# Design review: a helical minibinder against a PadR-family C-terminal domain

The most distinctive feature of this site is an arginine on a target helix, with a second arginine right beside it. Together they make a strongly positive patch that calls for acidic partners. The target is the PadR C-terminal domain-containing protein of Latilactobacillus sakei, a member of a family of bacterial transcription regulators; the binder is a 94-residue minibinder.

Target sequence: MYVIALFNQEQATSLLQDRRHHYQKTQKQYQHKMQEYDAITDSIEKQKNLGRYLILKRRLMVCATELEWCDWAQDILTLNQNK

Starting binder sequence: SEESERHLRRLKREAARKKRKYARLSARFNRTVTRFFRSTSSNEKERLQSEAFRIAKRMFYAYPRIESLTDNIKIAAIQVANDAEEEAEAAEAS

Predicted starting complex, target first:
Amino acid sequence: MYVIALFNQEQATSLLQDRRHHYQKTQKQYQHKMQEYDAITDSIEKQKNLGRYLILKRRLMVCATELEWCDWAQDILTLNQNK
Amino acid sequence: SEESERHLRRLKREAARKKRKYARLSARFNRTVTRFFRSTSSNEKERLQSEAFRIAKRMFYAYPRIESLTDNIKIAAIQVANDAEEEAEAAEAS
């Protein structure tokens, strides 16, 4: 687990917002590259790029998970503030 | 191809540089946190906590970029393999 407990809530929120912004931007870039793969119409060329597709798909899944984690962690920080 | 191999080598060198920088940041963070817990001075603890935060912010920003670069290396390696296969097929056909 991150050592977020060493930081106050404002500092922890700042770290989460920076991380979320990065993955949001990265997700858009990966989606654009996936569109390039989807546009390949030649079956031989598409098969040669299957490894690339698998890597891009994994990257998109990681981005989605990280964004969900950032939102969940922010909710936890907000709940603790309201206590 | 030479082009795809050069691209792969460039990515590997960049990744090595970034990983070394990250390792140095991580080591400095760990030392700062250790000093924070050992300190009995309120002024020193506040200073160390601020330094730890600045380092943590850089580490949080840098780590996902290293992960992305690692994946780009895998993609570049696939391109090198595909180019080598095409070159071998062309040579066999001639």
């Amino acid at each position: 687990m991150y050592v977020i407990a060493l930081f106050n809530q404002e500092q922890a929120t700042s770290l989460l917002q920076d991380r979320r912004h990065h993955y949001q931007k990265t997700q858009k870039q990966y989606q654009h590259k996936m569109q390039e793969y989807d546009a390949i119409t030649d079956s031989i060329e598409k098969q040669k790029n299957l490894g690339r597709y698998l890597i891009l798909k994994r990257r998109l899944m990681v981005c989605a998970t990280e964004l969900e984690w950032c939102d969940w962690a922010q909710d936890i920080l907000t709940l603790n503030q309201n206590k | 191809s030479e082009e795809s191999e050069r691209h792969l080598r460039r990515l590997k060198r960049e990744a090595a540089r970034k990983k070394r920088k990250y390792a140095r940041l991580s080591a400095r963070f760990n030392r700062t946190v250790t000093r924070f817990f050992r300190s009995t001075s309120s002024n020193e603890k506040e200073r160390l906590q601020s330094e730890a935060f600045r380092i943590a912010k850089r580490m949080f920003y840098a780590y996902p970029r290293i992960e992305s670069l690692t994946d780009n290396i895998k993609i570049a390696a696939i391109q090198v393999a595909n180019d080598a296969e095409e070159e071998a097929e062309a040579a066999e056909a001639s």

That arginine is the target's R59, and its neighbor is R58. In the starting model, the binder's D71 forms salt bridges with both. At the other end of the site, the target's L6, F7 and L15 offer a greasy surface, met by binder residues such as F37, F53 and F60. Between the two lie the polar D18, H22 and Y23. Structures and binding outcomes alike are computed here; nothing has been measured. Each mutant is compared with the working design, which changes only when a mutant is predicted to beat it.

1. The interaction made by the A56Y mutant is predicted to keep the strength of the working design, which stays as it is. Position 56 is on the binder's helix 2, where alanine packs against the target's F7. Tyrosine still meets F7 and adds V3 and L15, but the binder's K57 loses its hydrogen bond to S14. The larger ring's extra contact is perhaps offset by that loss.

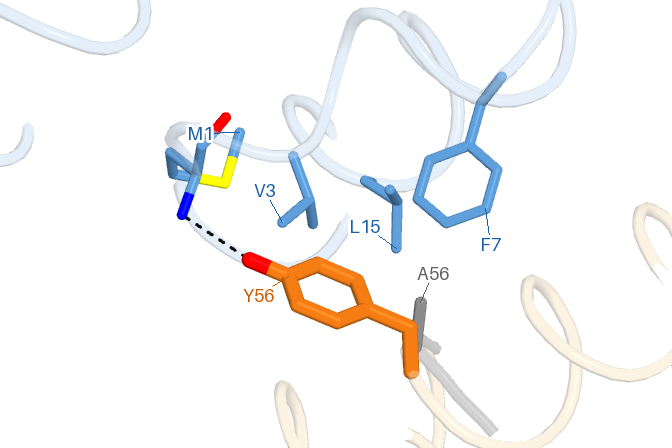
Close-up of A56Y, with the old side chain in gray, the new one in orange and the target's M1, V3, F7 and L15 in blue. The close-ups each come from a single predicted structure, whose polar contacts are dashed; the discussion ignores those that don't recur across predictions.

2. S26A and its consequence for complex formation with the target: no predicted difference, so the swap is not carried forward. Residue 26 is on the binder's helix 1, and neither serine nor alanine makes a steady contact with the target. A small swap away from the interface probably has little to act on.

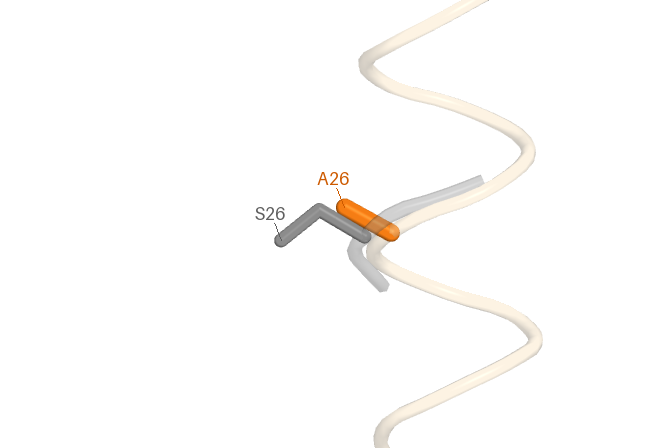
Close-up of S26A, where no target residue is close enough to be drawn.

3. Carrying A52V and D71N together, the binder is predicted to bind the target about as before, and the working design stands. Both positions are on helix 2. A52 only grazes the target's F7, and valine has no steady contact. D71 packs on I55 and R59 and bridges R58 and R59; asparagine, which has no charge, keeps only the packing on R59. The binder's K57 also loses its links to S14 and D18, while E67 gains packing on R59. The contacts do not explain why so much loss costs so little.

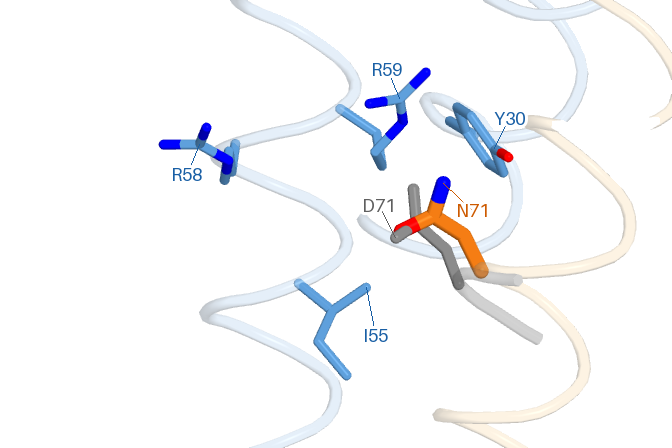
Close-up of D71N, with the target's Y30, I55, R58 and R59.

4. If S50N and E86D are made together, binding to the target is likely to be far better, and both swaps enter the working design. S50, on helix 2, has no steady partner, whereas N50 hydrogen-bonds to the target's Q11. At the far end of the helix, D86 keeps the salt bridge that E86 makes with K48. Nearby, F53 adds packing on S14, A56 on L15 and F60 on R19, while D71 stops packing on R59. The new polar contact at 50 may help, but the two swaps are not separated.

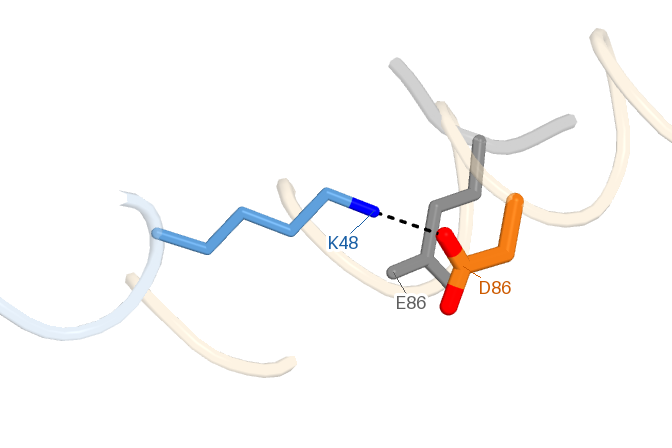
Close-up of E86D, with the target's K48.

5. The short version for Q49K with E67R: likely much worse binding, and neither swap is kept. In the working design, Q49 hydrogen-bonds to the backbone of the target's L6, while E67 hydrogen-bonds to Y23 and both packs on and bridges R59. The mutant's modelled pose is too uncertain for its contacts to be read. Placing a positive arginine where an acid faced R59 probably invites repulsion, though the share owed to Q49K is unknown.

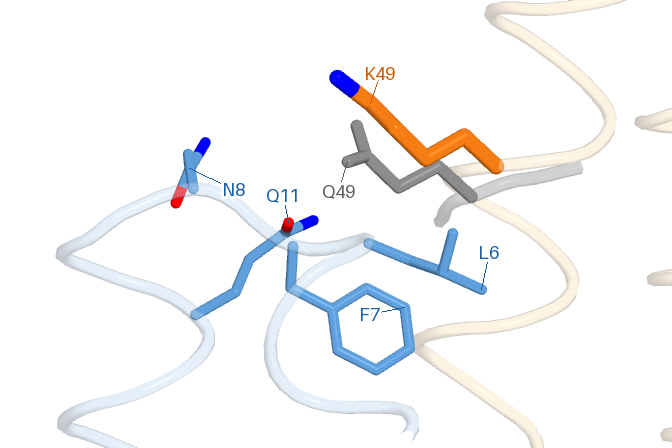
Close-up of Q49K, with the target's L6, F7, N8 and Q11.

6. The interaction made by the S42G mutant is predicted to hold level with the working design, which is unchanged. S42 is on helix 2 but has no steady target contact, and neither does G42. With no interface role to lose, the swap probably matters little to binding.

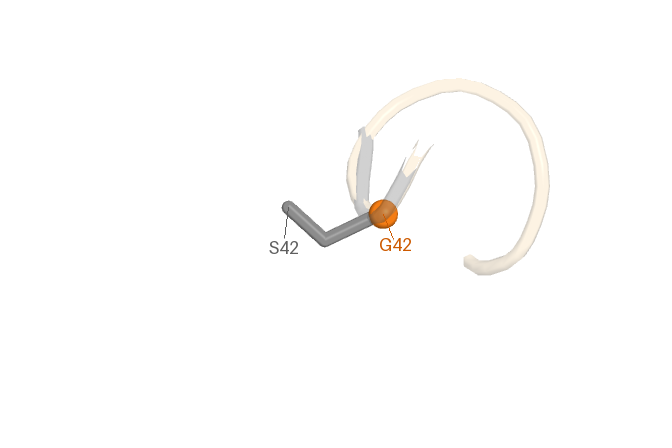
Close-up of S42G, where no target residue is close enough to be drawn.

7. Y63H with I78N, and the consequence for complex formation: a large predicted loss, so both are dropped. Y63, on helix 2, only skims the target's Y23, and H63 has no steady contact. Further along, I78 packs on G51, while N78 merely brushes K48. F60 also gives up R19, and D71 trades packing on Y30 for packing on R59. Replacing a greasy side chain with a polar one at 78 is a plausible cause, but the pair leaves it unproven.

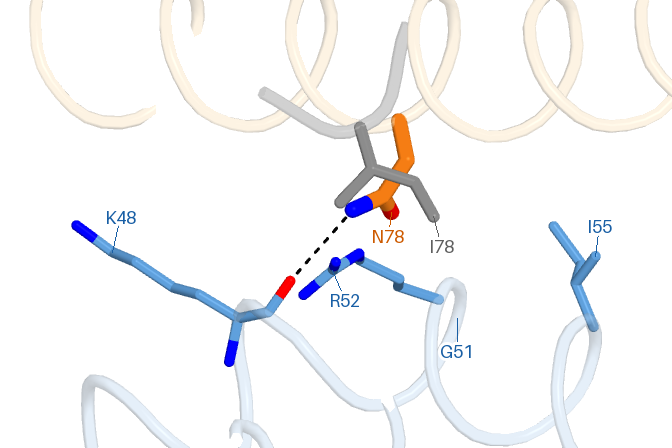
Close-up of I78N, with the target's K48, G51, R52 and I55.

8. With P64T in place, the binder is predicted to bind the target more readily, and the swap joins the working design. Position 64 is on helix 2, and both proline and threonine pack on the target's H22. The changes are around it: F60 leaves L15 for D18 and H22, and E67 gains a hydrogen bond to H22. In exchange, A56 loses F7 and K57 loses L15. The added polar contact at H22 may contribute, but with contacts both won and lost, the cause is not settled.

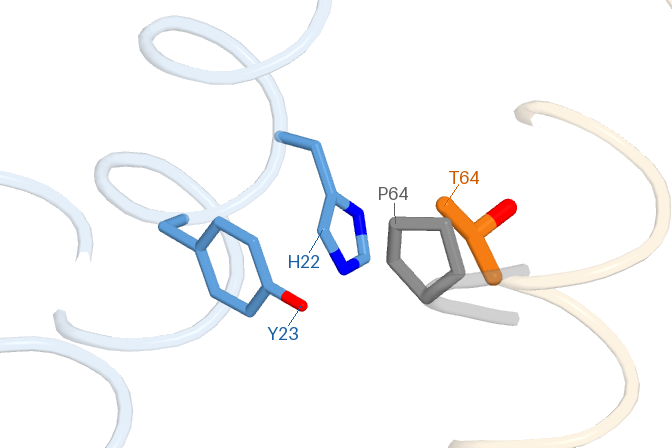
Close-up of P64T, with the target's H22 and Y23.

9. If Q49M is made, binding to the target is likely to be comparable, and Q49 stays. In the working design, this helix 2 glutamine hydrogen-bonds to the backbone of L6 and packs on F7. Methionine cannot replace that hydrogen bond but keeps the packing. Its greasier side chain probably suits F7 well enough to compensate.

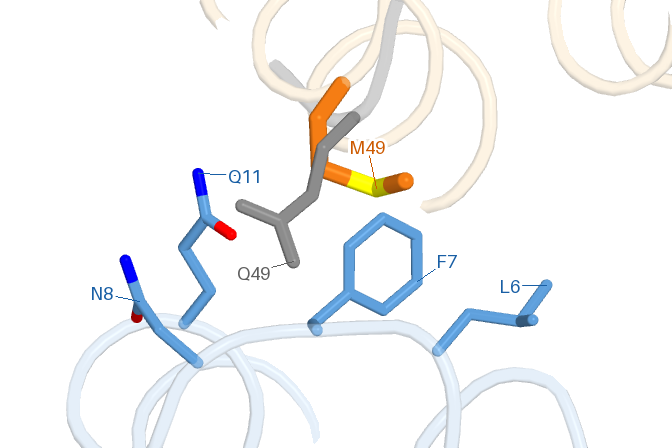
Close-up of Q49M, with the target's L6, F7, N8 and Q11.

10. The short version for F53R: likely worse binding, so F53 stays. This helix 2 phenylalanine packs on the target's F7, Q11, S14 and L15; arginine reaches only F7 and Q11. Elsewhere, F29 loses F7, K57 loses its hydrogen bond to S14, and F60 swaps D18 for Y23. A charged side chain is probably a poor substitute for an aromatic ring in this largely greasy pocket.

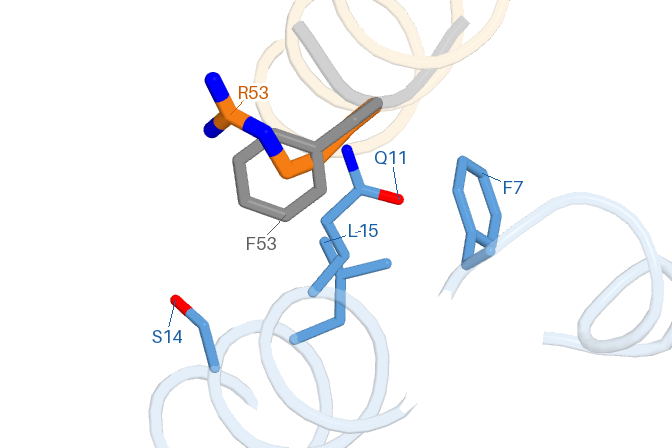
Close-up of F53R, with the target's F7, Q11, S14 and L15.

11. The interaction made by the mutant with Q49I and F60R is predicted to lose strength against the working design, which keeps both original residues. On helix 2, I49 gives up the hydrogen bond to L6's backbone but packs on L6 and F7. F60 packs on D18, R19 and H22, whereas R60 keeps only D18. F29, F36 and E67 each lose a contact as well. A positive charge near R19 is a likely handicap, though the pairing prevents a firm assignment.

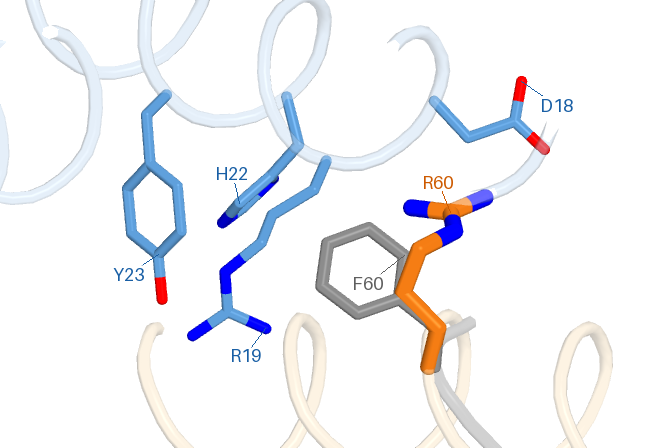
Close-up of F60R, with the target's D18, R19, H22 and Y23.

12. Q49N with D71G, and the consequence for complex formation: a predicted loss, with neither swap retained. N49 keeps the hydrogen bond to L6's backbone and adds one to Q11. D71, further along helix 2, hydrogen-bonds to Y30, packs on Y30 and I55, and bridges R59; G71 scarcely meets I55 or R59. E67 also loses R59, while A56 regains F7. Glycine has no side chain to offer, unlike the asparagine tried here earlier, and that may be the cost.

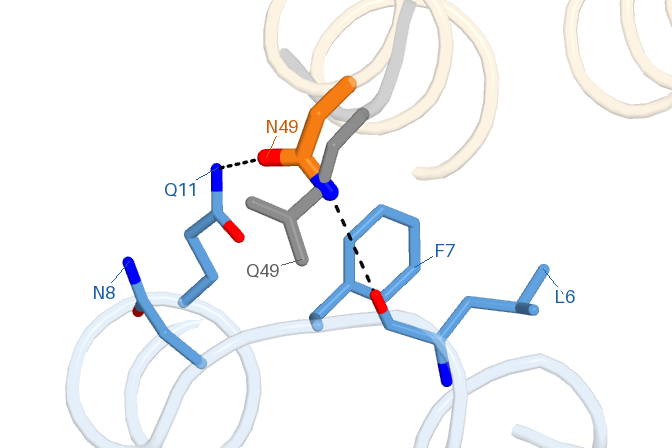
Close-up of Q49N, with the target's L6, F7, N8 and Q11.

13. Carrying F37L, the binder is predicted to bind the target as before, and the working design is unchanged. F37, on helix 1, packs on the target's L6; leucine makes no steady contact. Other binder residues still cover L6, which probably softens the loss.

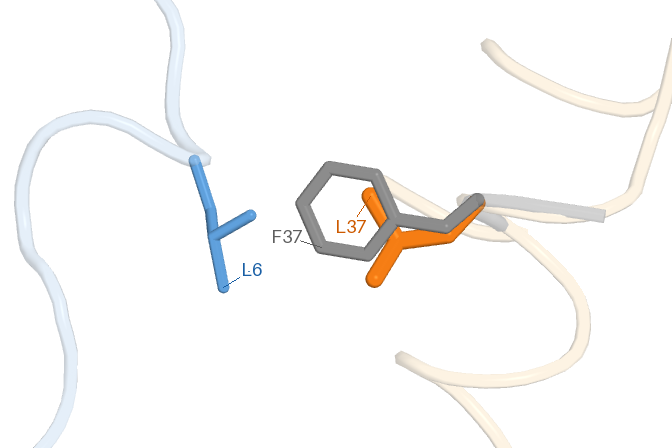
Close-up of F37L, with the target's L6.

14. If F36I is made, binding is likely to be comparable, and F36 remains. This neighbor on helix 1 also packs on L6, and isoleucine does not. Q49's hydrogen bond to L6's backbone disappears too. Isoleucine is still greasy, but the contacts alone do not explain the even result.

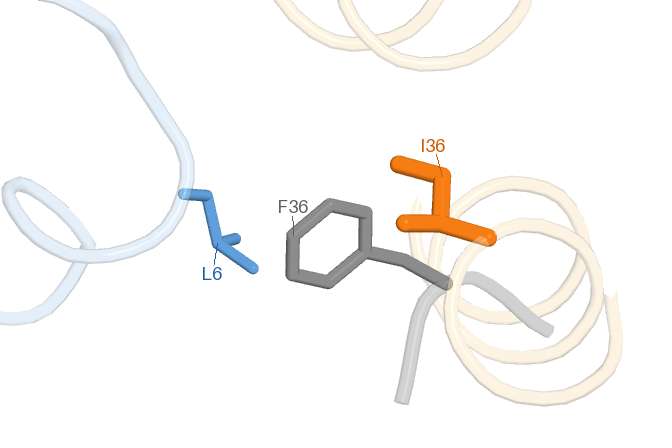
Close-up of F36I, with the target's L6.

15. The short version for A52M with N72E: likely no change, so neither is adopted. On helix 2, A52 packs on F7, and M52 reaches both L6 and F7. N72 just grazes the target's K33, and E72 has no steady contact. F29 gains L6 as F36 loses it. One greasy contact probably replaces another, with little net effect.

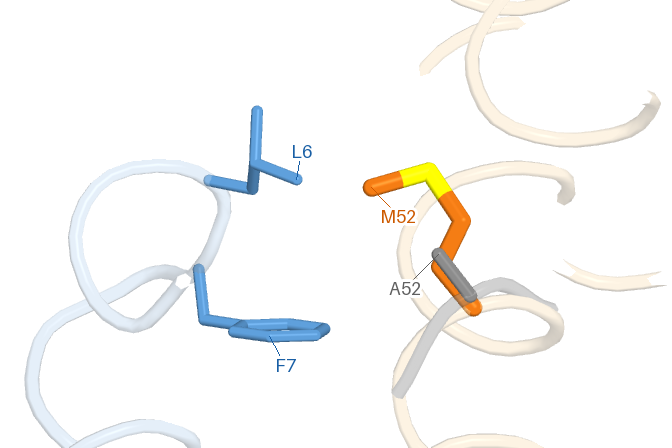
Close-up of A52M, with the target's L6 and F7.

16. The interaction made by the mutant with F36W and F37Y is predicted to match the working design, which stays. On helix 1, W36 still packs on L6, as F36 does, while Y37 loses the contact F37 makes there. Keeping one aromatic ring on L6 may be enough.

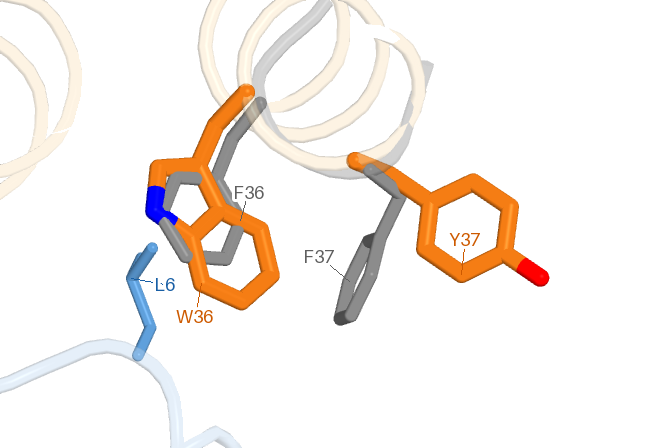
Close-up of F36W and F37Y, with the target's L6.

17. F60L with E67D, and the consequence for complex formation: a predicted loss, so both originals stay. On helix 2, L60 keeps D18 and R19 but loses H22. D67 keeps its hydrogen bond to H22 and its bridge to R59, but loses Y23 and the packing on R59. Gains by A56, K57 and Y63 do not make up for this. Both new side chains are smaller, which probably shortens their reach; their separate costs are unknown.

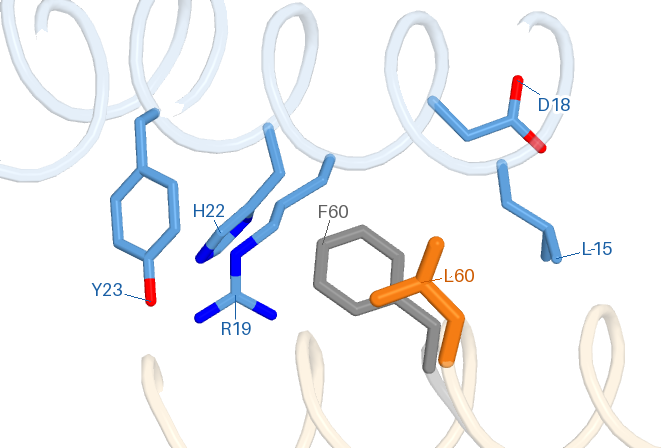
Close-up of F60L, with the target's L15, D18, R19, H22 and Y23.

The overall best is the starting design with S50N, E86D and P64T, predicted to bind far better than the start.

Final binder sequence: SEESERHLRRLKREAARKKRKYARLSARFNRTVTRFFRSTSSNEKERLQNEAFRIAKRMFYAYTRIESLTDNIKIAAIQVANDAEDEAEAAEAS

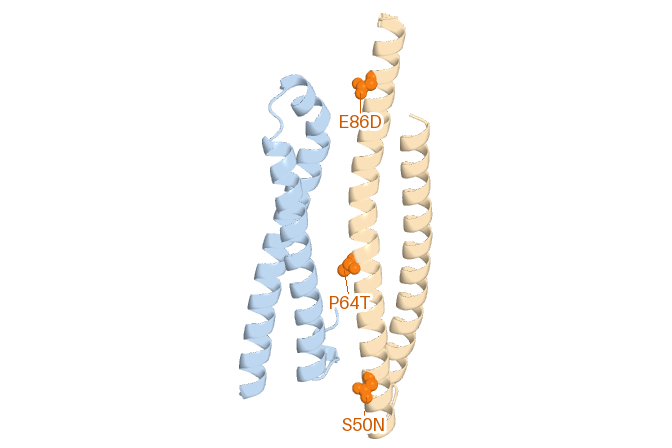
The whole final complex, with the target in pale blue, the binder in pale orange and the side chains that differ from the start as orange spheres.

What this target wants, as far as the predictions favor anything, is a helix 2 that is greasy at one end and acidic further along. Position 53 needs an aromatic side chain against F7 and L15, and a charge there is disfavored even on its own. Position 60 seems to want a large aromatic ring beside R19 and H22, although both replacements came with partners. Position 78 probably wants a greasy residue on G51, with the same caution.

For the arginine patch, the predictions favor glutamate at 67, which reaches H22, Y23 and R59; a positive charge there is best avoided. At 71, aspartate suits Y30 and R59. Asparagine was tolerated in an earlier background, but glycine came with a loss. An acid at 86 holds K48. Threonine at 64 is favored in its own right, and asparagine at 50 is favored as half of a pair.

Positions 36 and 37 accept various greasy or aromatic residues near L6, and 49 accepts methionine. Positions 26 and 42 lie off the interface and offer little to gain.